The target is a DUF6174 domain-containing protein from an unclassified Marinobacter, and the sequence shown may be just one domain of it. Its binding site consists mostly of loops, with a hydrophobic patch beside a stretch rich in acidic residues.

Target sequence: MKTRSFTIAALTLLAGVSGCSGALSSAPGISAQGAPETLADARERWRASQIGDYQITVQQSCFCLQEFTQPLRITVRDARVVSVAGLTQPLTQPDQLDRSRLTVEGLFDFIADAQRRQVERLDVSYHPQYGYPSEIAYDGHAMIADDEISYRLSDLVPE

Starting binder, a 63-residue helical minibinder: QNPMTLERYKKYKKYLKKIRENLGLSRKEFKATKKEFQREVYASPDVEEAYRRVVRRVLERRQ

Predicted starting complex, target first:
Amino acid sequence: MKTRSFTIAALTLLAGVSGCSGALSSAPGISAQGAPETLADARERWRASQIGDYQITVQQSCFCLQEFTQPLRITVRDARVVSVAGLTQPLTQPDQLDRSRLTVEGLFDFIADAQRRQVERLDVSYHPQYGYPSEIAYDGHAMIADDEISYRLSDLVPE
Amino acid sequence: QNPMTLERYKKYKKYLKKIRENLGLSRKEFKATKKEFQREVYASPDVEEAYRRVVRRVLERRQ
Repeated sequence: MKTRSFTIAALTLLAGVSGCSGALSSAPGISAQGAPETLADARERWRASQIGDYQITVQQSCFCLQEFTQPLRITVRDARVVSVAGLTQPLTQPDQLDRSRLTVEGLFDFIADAQRRQVERLDVSYHPQYGYPSEIAYDGHAMIADDEISYRLSDLVPE
Repeated sequence: QNPMTLERYKKYKKYLKKIRENLGLSRKEFKATKKEFQREVYASPDVEEAYRRVVRRVLERRQ
């Protein structure tokens, strides 16, 4: 009965090694699938983080007031902007900012609307951990008087 | 170049509307003309002068 004698101990060790490899496939807070590639996956990644309150830096490039093109530090509570601060210069016209374009949730809605309108250009990259839009390049329809705009989001701090 | 103040931006929007409505441009022509106007606005302290330069250039191309 030596051939039946749990040479399984070696087989058991191989099974254990295989199980350990699976445990290292993803780190906390980083998806094993990498950055989302669609709006739907990005929204789900963001929702799953359960972040309702946060700070984030938003920088836009647009044909707009000069002071709006600096990096802006945004404080968000329950998907609403509660403060906006210019990082390189004071804001003198804060009421002219479109606050719906200054939150993660608002920019998801903007991307969804741009997709529905089939705009001239919409290129989006999503953050590999949180799924928020890290870069957006947008060019609307020519006759809508909608200027080109880009966004870069960075430095998310959940609160 | 000339910083985009609120006064300049309001004038830009006003004259962009005139370009859209008054020159009979196709979609492609309007988009190109808008980009030309944006460049002229950055280059000029006077938005109305930038508008006149763009309109002149559009009309010259039609000859």

The patch comprises the target's F63, C64 and L65, and the acidic stretch runs from D139 to E148. All structures and outcomes here are computed, and none has experimental support. Each mutant is made from, and compared with, the best design so far, called the template. Edits always refer to the binder.

## Mutant 1: positions 6, 20 and 38

Would L6->N/R20->D/Q38->F disrupt binding? Yes, predicted binding is severely disrupted, and the template stays.

In the template's first helix, L6 rests on the target's L65, and R20 grazes its M143 and A145. On the second helix, Q38 lies against the target's F63 and hydrogen-bonds to D147. The mutant has no reliable bound position, and the blame cannot be divided among its edits.

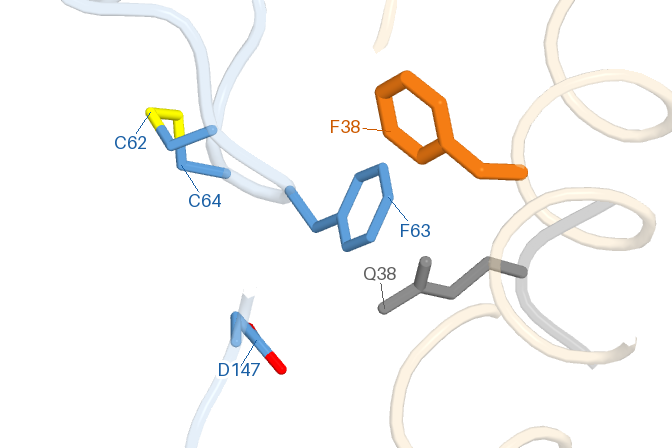
Q38->F near the target's F63 and D147, with the old side chain gray, the new one orange and target residues blue. Here and below, any dashes link polar atoms that lie close in one sampled model; only those that persist from model to model count as bonds in the text.

## Mutant 2: position 38

Is there any binding benefit from Q38->M alone? None: it is predicted to be a major liability, and is dropped.

No convincing complex forms. Methionine is about as long as glutamine but lacks the amide that bonds to the target's D147. This spot, between an aromatic ring and a carboxylate, may need some polarity.

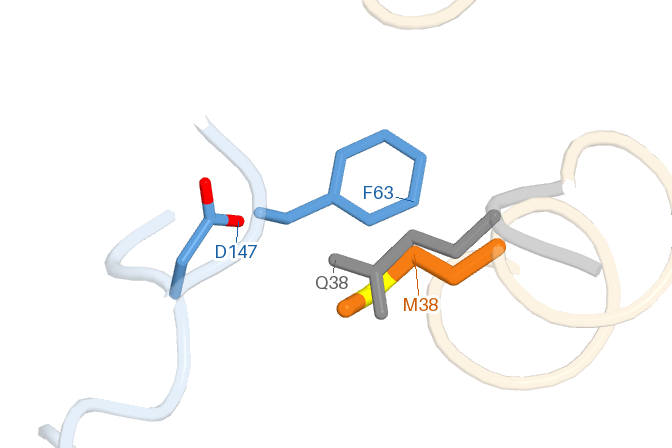
Q38->M beside the target's F63 and D147.

## Mutant 3: position 6

What happens to binding with L6->Q? Predicted binding decreases, so leucine stays.

Leucine sits against the target's L65, whereas glutamine only brushes L65, Q93 and Q96. Glancing contacts from a polar side chain are probably a poor substitute for two leucines shielding each other from water.

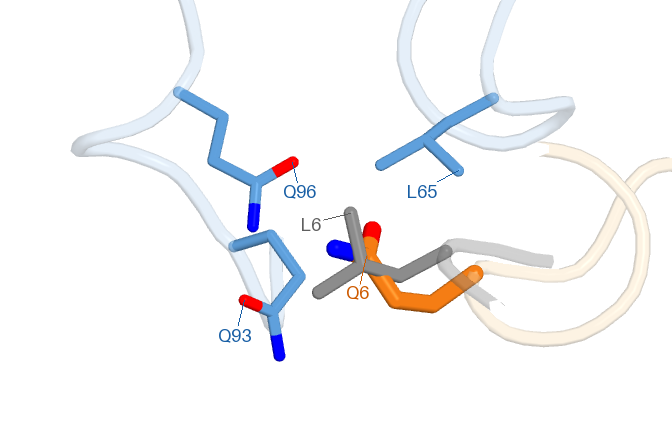
L6->Q with the target's L65, Q93 and Q96.

## Mutant 4: positions 12, 31 and 38

Would Y12->L/K31->E/Q38->E disrupt binding? Yes, modelled binding is far worse, and the edits are discarded.

The binder's Y12, like Q38, touches the target's F63 and hydrogen-bonds to D147, while K31 forms salt bridges with the target's E120 and D139. The mutant finds no dependable placement. Losing the tyrosine hydroxyl and aiming two glutamates at an acidic surface could both contribute.

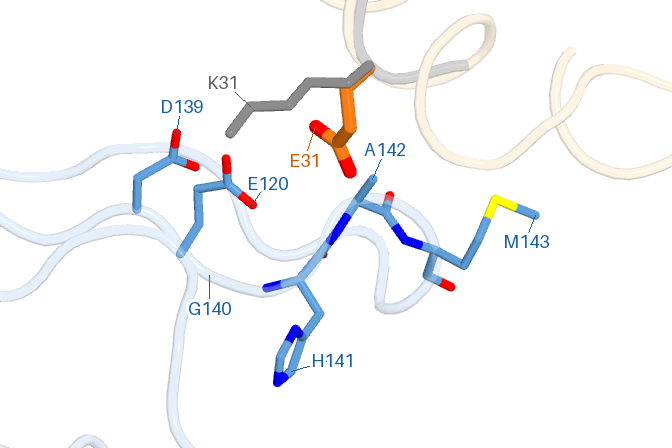
K31->E laid onto the template's pose, near the target's E120, D139 and A142.

## Mutant 5: positions 9 and 38

Does Y9->W/Q38->D bring any benefit? None: the pair is a heavy predicted liability, and the template stands.

The binder's Y9, on the first helix, leans on the target's C64. Tryptophan adds bulk there, while aspartate at 38 would put a negative charge near the target's D147. Either might hurt, but with no trustworthy complex the cause stays open.

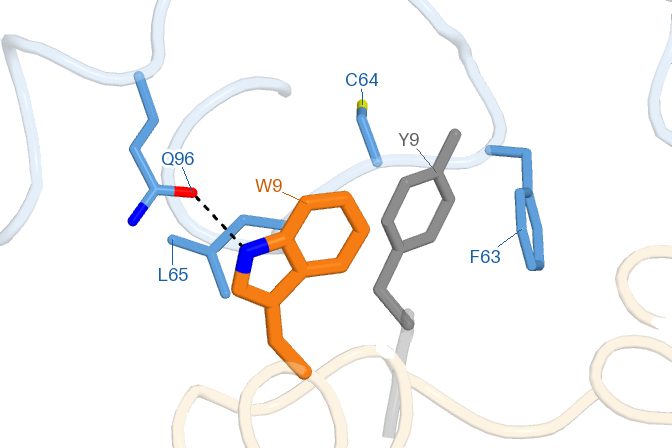
Y9->W by the target's F63, C64 and L65.

## Mutant 6: position 4

How does binding respond to M4->R? It is predicted to fall sharply, so methionine is retained.

From the binder's opening loop, M4 covers the target's F63, C64 and L65, and its backbone hydrogen-bonds to that of Q66. With arginine, no credible pose remains. Arginine offers the same backbone groups, so the likely problem is a charged, polar tip on a hydrophobic patch.

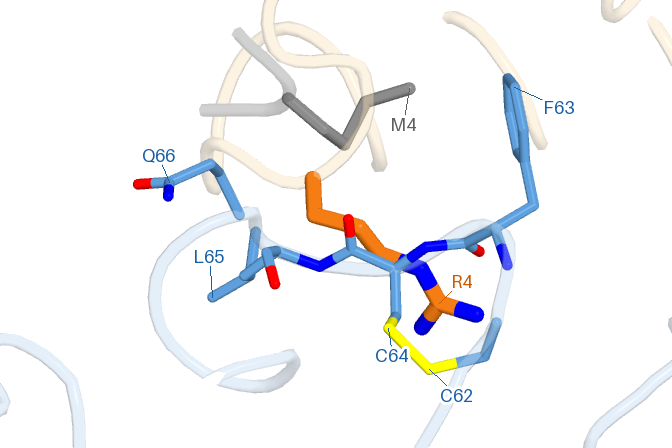
M4->R laid onto the template's pose, beside the target's F63, C64, L65 and Q66.

## Mutant 7: position 38

Would Q38->W disrupt binding? Yes, the predicted disruption is large, and glutamine stays.

An aromatic ring might seem a good partner for the target's F63, yet the mutant cannot be placed with confidence. As with methionine, a more hydrophobic side chain seems ill suited beside the target's D147, and tryptophan may also be too bulky.

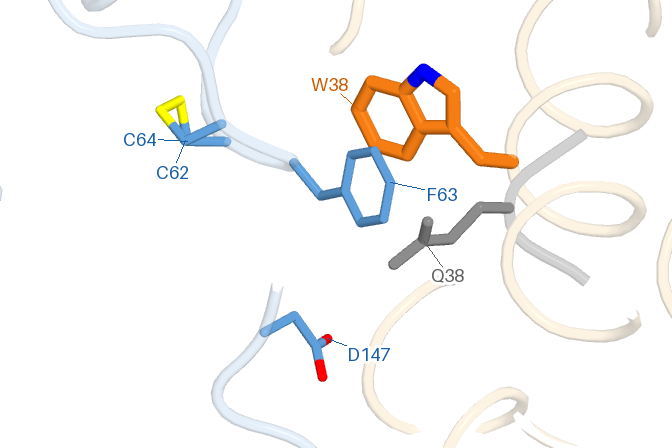
Q38->W near the target's F63 and D147.

## Mutant 8: positions 41 and 42

Is anything gained from V41->I/Y42->L? Yes, there is a predicted benefit, and this mutant becomes the template.

Both positions lie on the second helix and press against the target's F63 before and after. Isoleucine adds a carbon, and leucine replaces a hydroxyl-bearing ring with a compact aliphatic group. Together they may fit the phenylalanine more snugly, though neither can claim the gain alone.

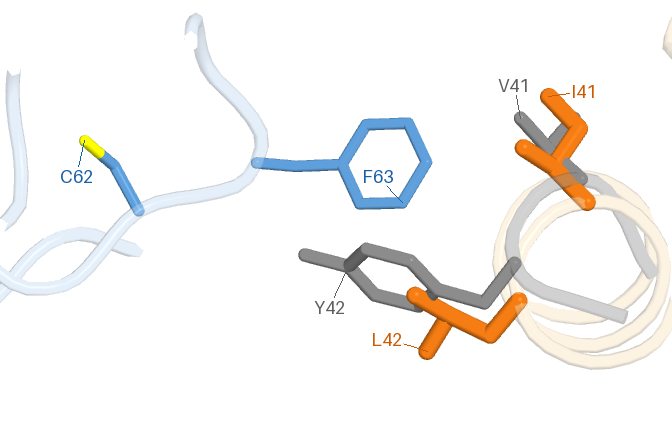
V41->I/Y42->L next to the target's C62 and F63.

## Mutant 9: position 13

What does K13->E do to binding? Predicted binding increases, and E13 joins the template.

Neither side chain at this first-helix position keeps a steady contact with the target, so contacts do not explain the gain. One possibility is that glutamate stabilizes a helix crowded with lysines.

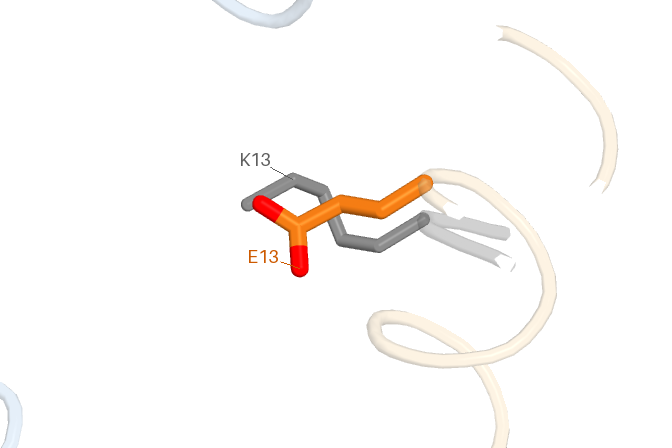
K13->E, with no target residue close enough to draw.

## Mutant 10: positions 16, 27 and 41

Would L16->H/R27->Y/I41->M disrupt binding? Yes, predicted binding weakens, and the template is unchanged.

The binder's L16 rests on the target's A145; histidine keeps that contact and adds a hydrogen bond to the backbone of I144. On the second helix, R27 lies along the target's H141 and M143, while tyrosine instead touches A142 and bonds to E120. M41 still meets the target's F63. The new hydrogen bonds apparently fail to repay what is lost, perhaps arginine's packing and charge.

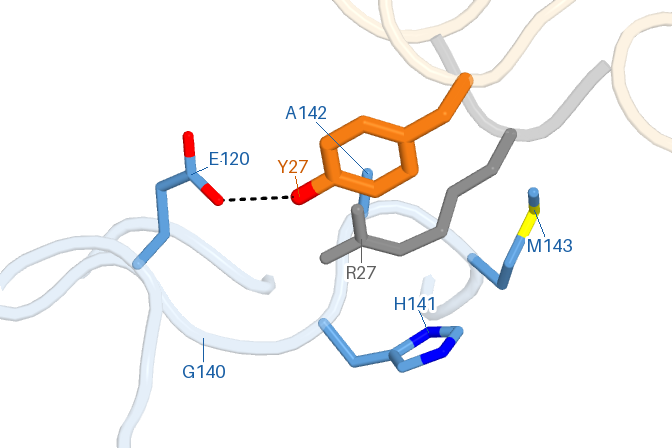
R27->Y among the target's E120, H141, A142 and M143.

## Mutant 11: positions 9 and 42

Is there any benefit from Y9->W/L42->V? None: it is a predicted liability, and is set aside.

The binder's Y9 now spans the target's F63, C64 and L65, as does tryptophan. Valine at 42, shorter than leucine, scarcely reaches F63. Elsewhere, the binder's Y12 loses its hydrogen bond to the target's A145 backbone, L16 leaves A145, and R20 leaves M143. The first helix seems to loosen, though either edit could be responsible.

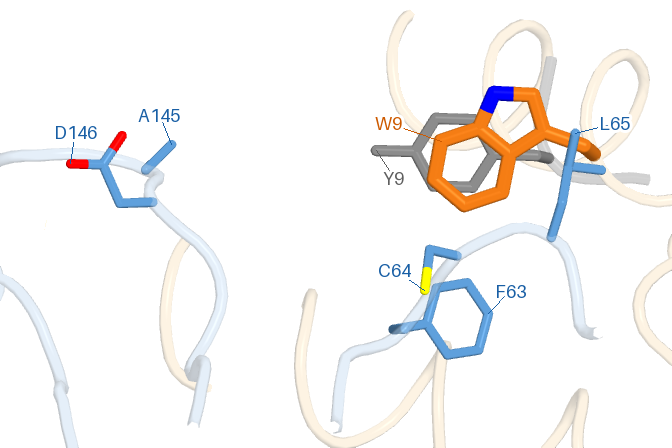
Y9->W with the target's F63, C64, L65 and A145.

## Mutant 12: positions 4 and 34

What happens to binding with M4->N/K34->L? Predicted binding drops steeply, and neither edit is kept.

The binder's M4 covers the hydrophobic patch. K34, on the second helix, forms a salt bridge with the target's D147 and hydrogen-bonds to the backbone of A142 and I144. The mutant has no reliable pose. It puts a polar group on the greasy patch and a greasy one in the polar site, and either mismatch might suffice.

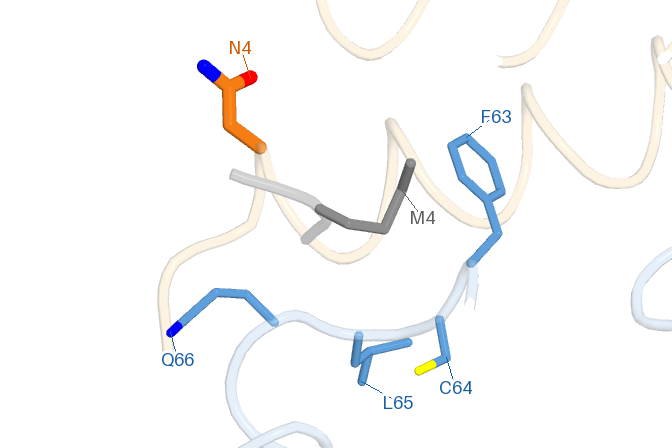
M4->N laid onto the template's pose, by the target's F63, C64, L65 and Q66.

## Mutant 13: position 20

Would R20->V disrupt binding? Yes, binding is predicted to be worse, so arginine remains.

Both side chains touch the target's M143, so lost packing is no obvious explanation. Arginine's reach and positive charge may suit this acidic region, and valine is also a poorer helix former.

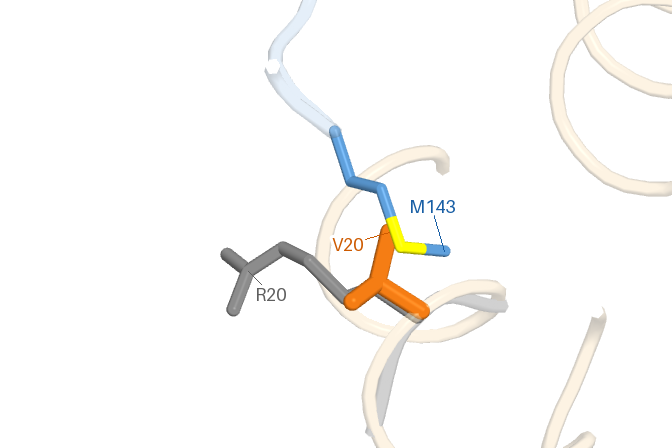
R20->V against the target's M143.

## Mutant 14: positions 21, 37 and 59

Does E21->D/F37->L/L59->R offer any benefit? Yes, predicted binding improves, and all three edits enter the template.

These positions, one on each helix, have no steady target contact before or after. The binder's K31 even gives up its salt bridge with the target's E120. Contacts do not account for the gain, which may arise within the binder's own fold.

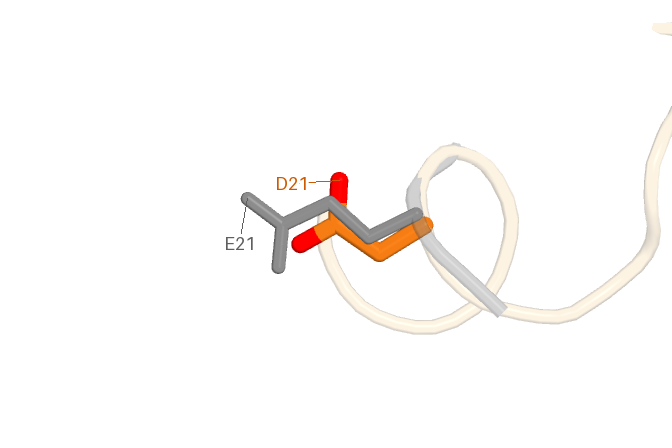
E21->D, with no target residue near enough to show.

## Mutant 15: positions 38 and 42

How does binding change with Q38->F/L42->T? It decreases in the prediction, and the template holds.

By now the binder's Q38 touches the target's F63 without bonding to D147, so that bond cannot be its whole value. Phenylalanine reaches F63 and C64, but threonine at 42 loses leucine's hold on F63. The binder shifts: its L6 meets the target's Q93, and its K31 bonds to the backbone of G140 and D146. Meanwhile its M4 comes off the hydrophobic patch, plausibly the larger cost.

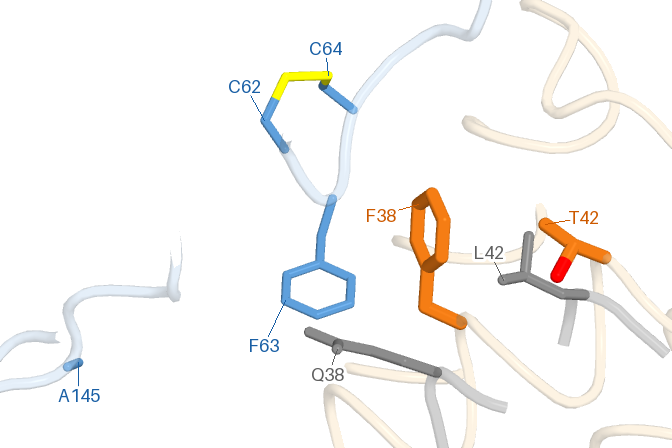
Q38->F/L42->T around the target's F63, C64 and A145.

## Mutant 16: positions 13, 30 and 31

Would E13->F/F30->V/K31->Q disrupt binding? Yes, modelled binding suffers greatly, and the edits are dropped.

The binder's E13 now grazes the target's A145, but phenylalanine makes no lasting contact. Valine at 30 loses F30's packing on the target's M143. Glutamine at 31 gives up K31's salt bridge with the target's D139 and only skims H141, I144 and A145.

The pose moves, pulling the binder's Y12 and L16 off A145. New polar links from its K34, K35 and Q38 to the target's A145 backbone, D139 and D147, respectively, apparently cannot compensate.

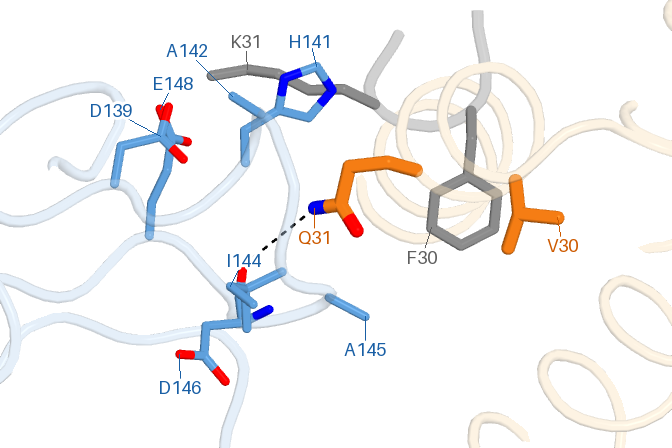
F30->V/K31->Q near the target's D139, H141, I144 and A145.

## What the target wants

The best design is mutant 14, which carries K13->E/E21->D/F37->L/V41->I/Y42->L/L59->R. It has a confidently modelled interface and is predicted to bind far better than the start.

Final sequence: QNPMTLERYKKYEKYLKKIRDNLGLSRKEFKATKKELQREILASPDVEEAYRRVVRRVRERRQ

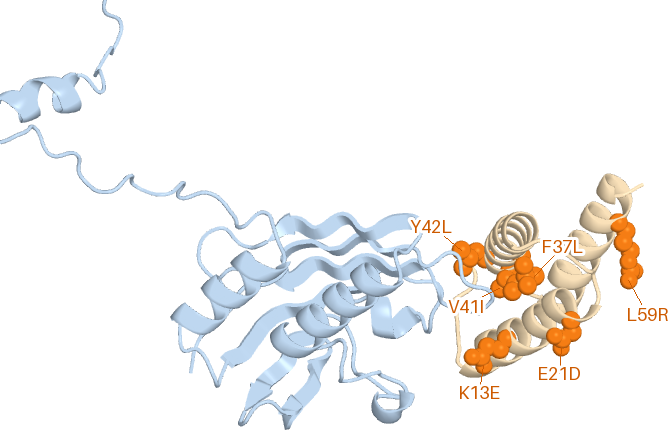
The final complex, with the target pale blue, the binder pale orange and side chains that differ from the start as orange spheres.

The predictions favor hydrophobic cover for the target's F63, C64 and L65. The binder supplies it with M4, L6 and Y9, while Y12, I41 and L42 also surround F63. They favor glutamine at 38, where methionine and tryptophan each fare far worse alone.

Along the target's acidic stretch, the favored design pairs the binder's K31 with D139, K34 with D147 and K35 with E148. Its R20 and R27 offer long side chains that touch the target's M143 and bond to the loop's backbone. F30 adds packing on M143, and Y12 and L16 hold A145. Many of these roles are inferred from contacts, without an edit that isolates them.

The predictions disfavor polar replacements at 4 and 6 and valine at 20. Less certainly, since the edits came in groups, they disfavor small side chains at 30 and 42, tryptophan at 9, acids at 38 and removing the lysines at 31 and 34. Positions away from the interface can also improve predicted binding, while new hydrogen bonds are no guarantee when existing packing is lost.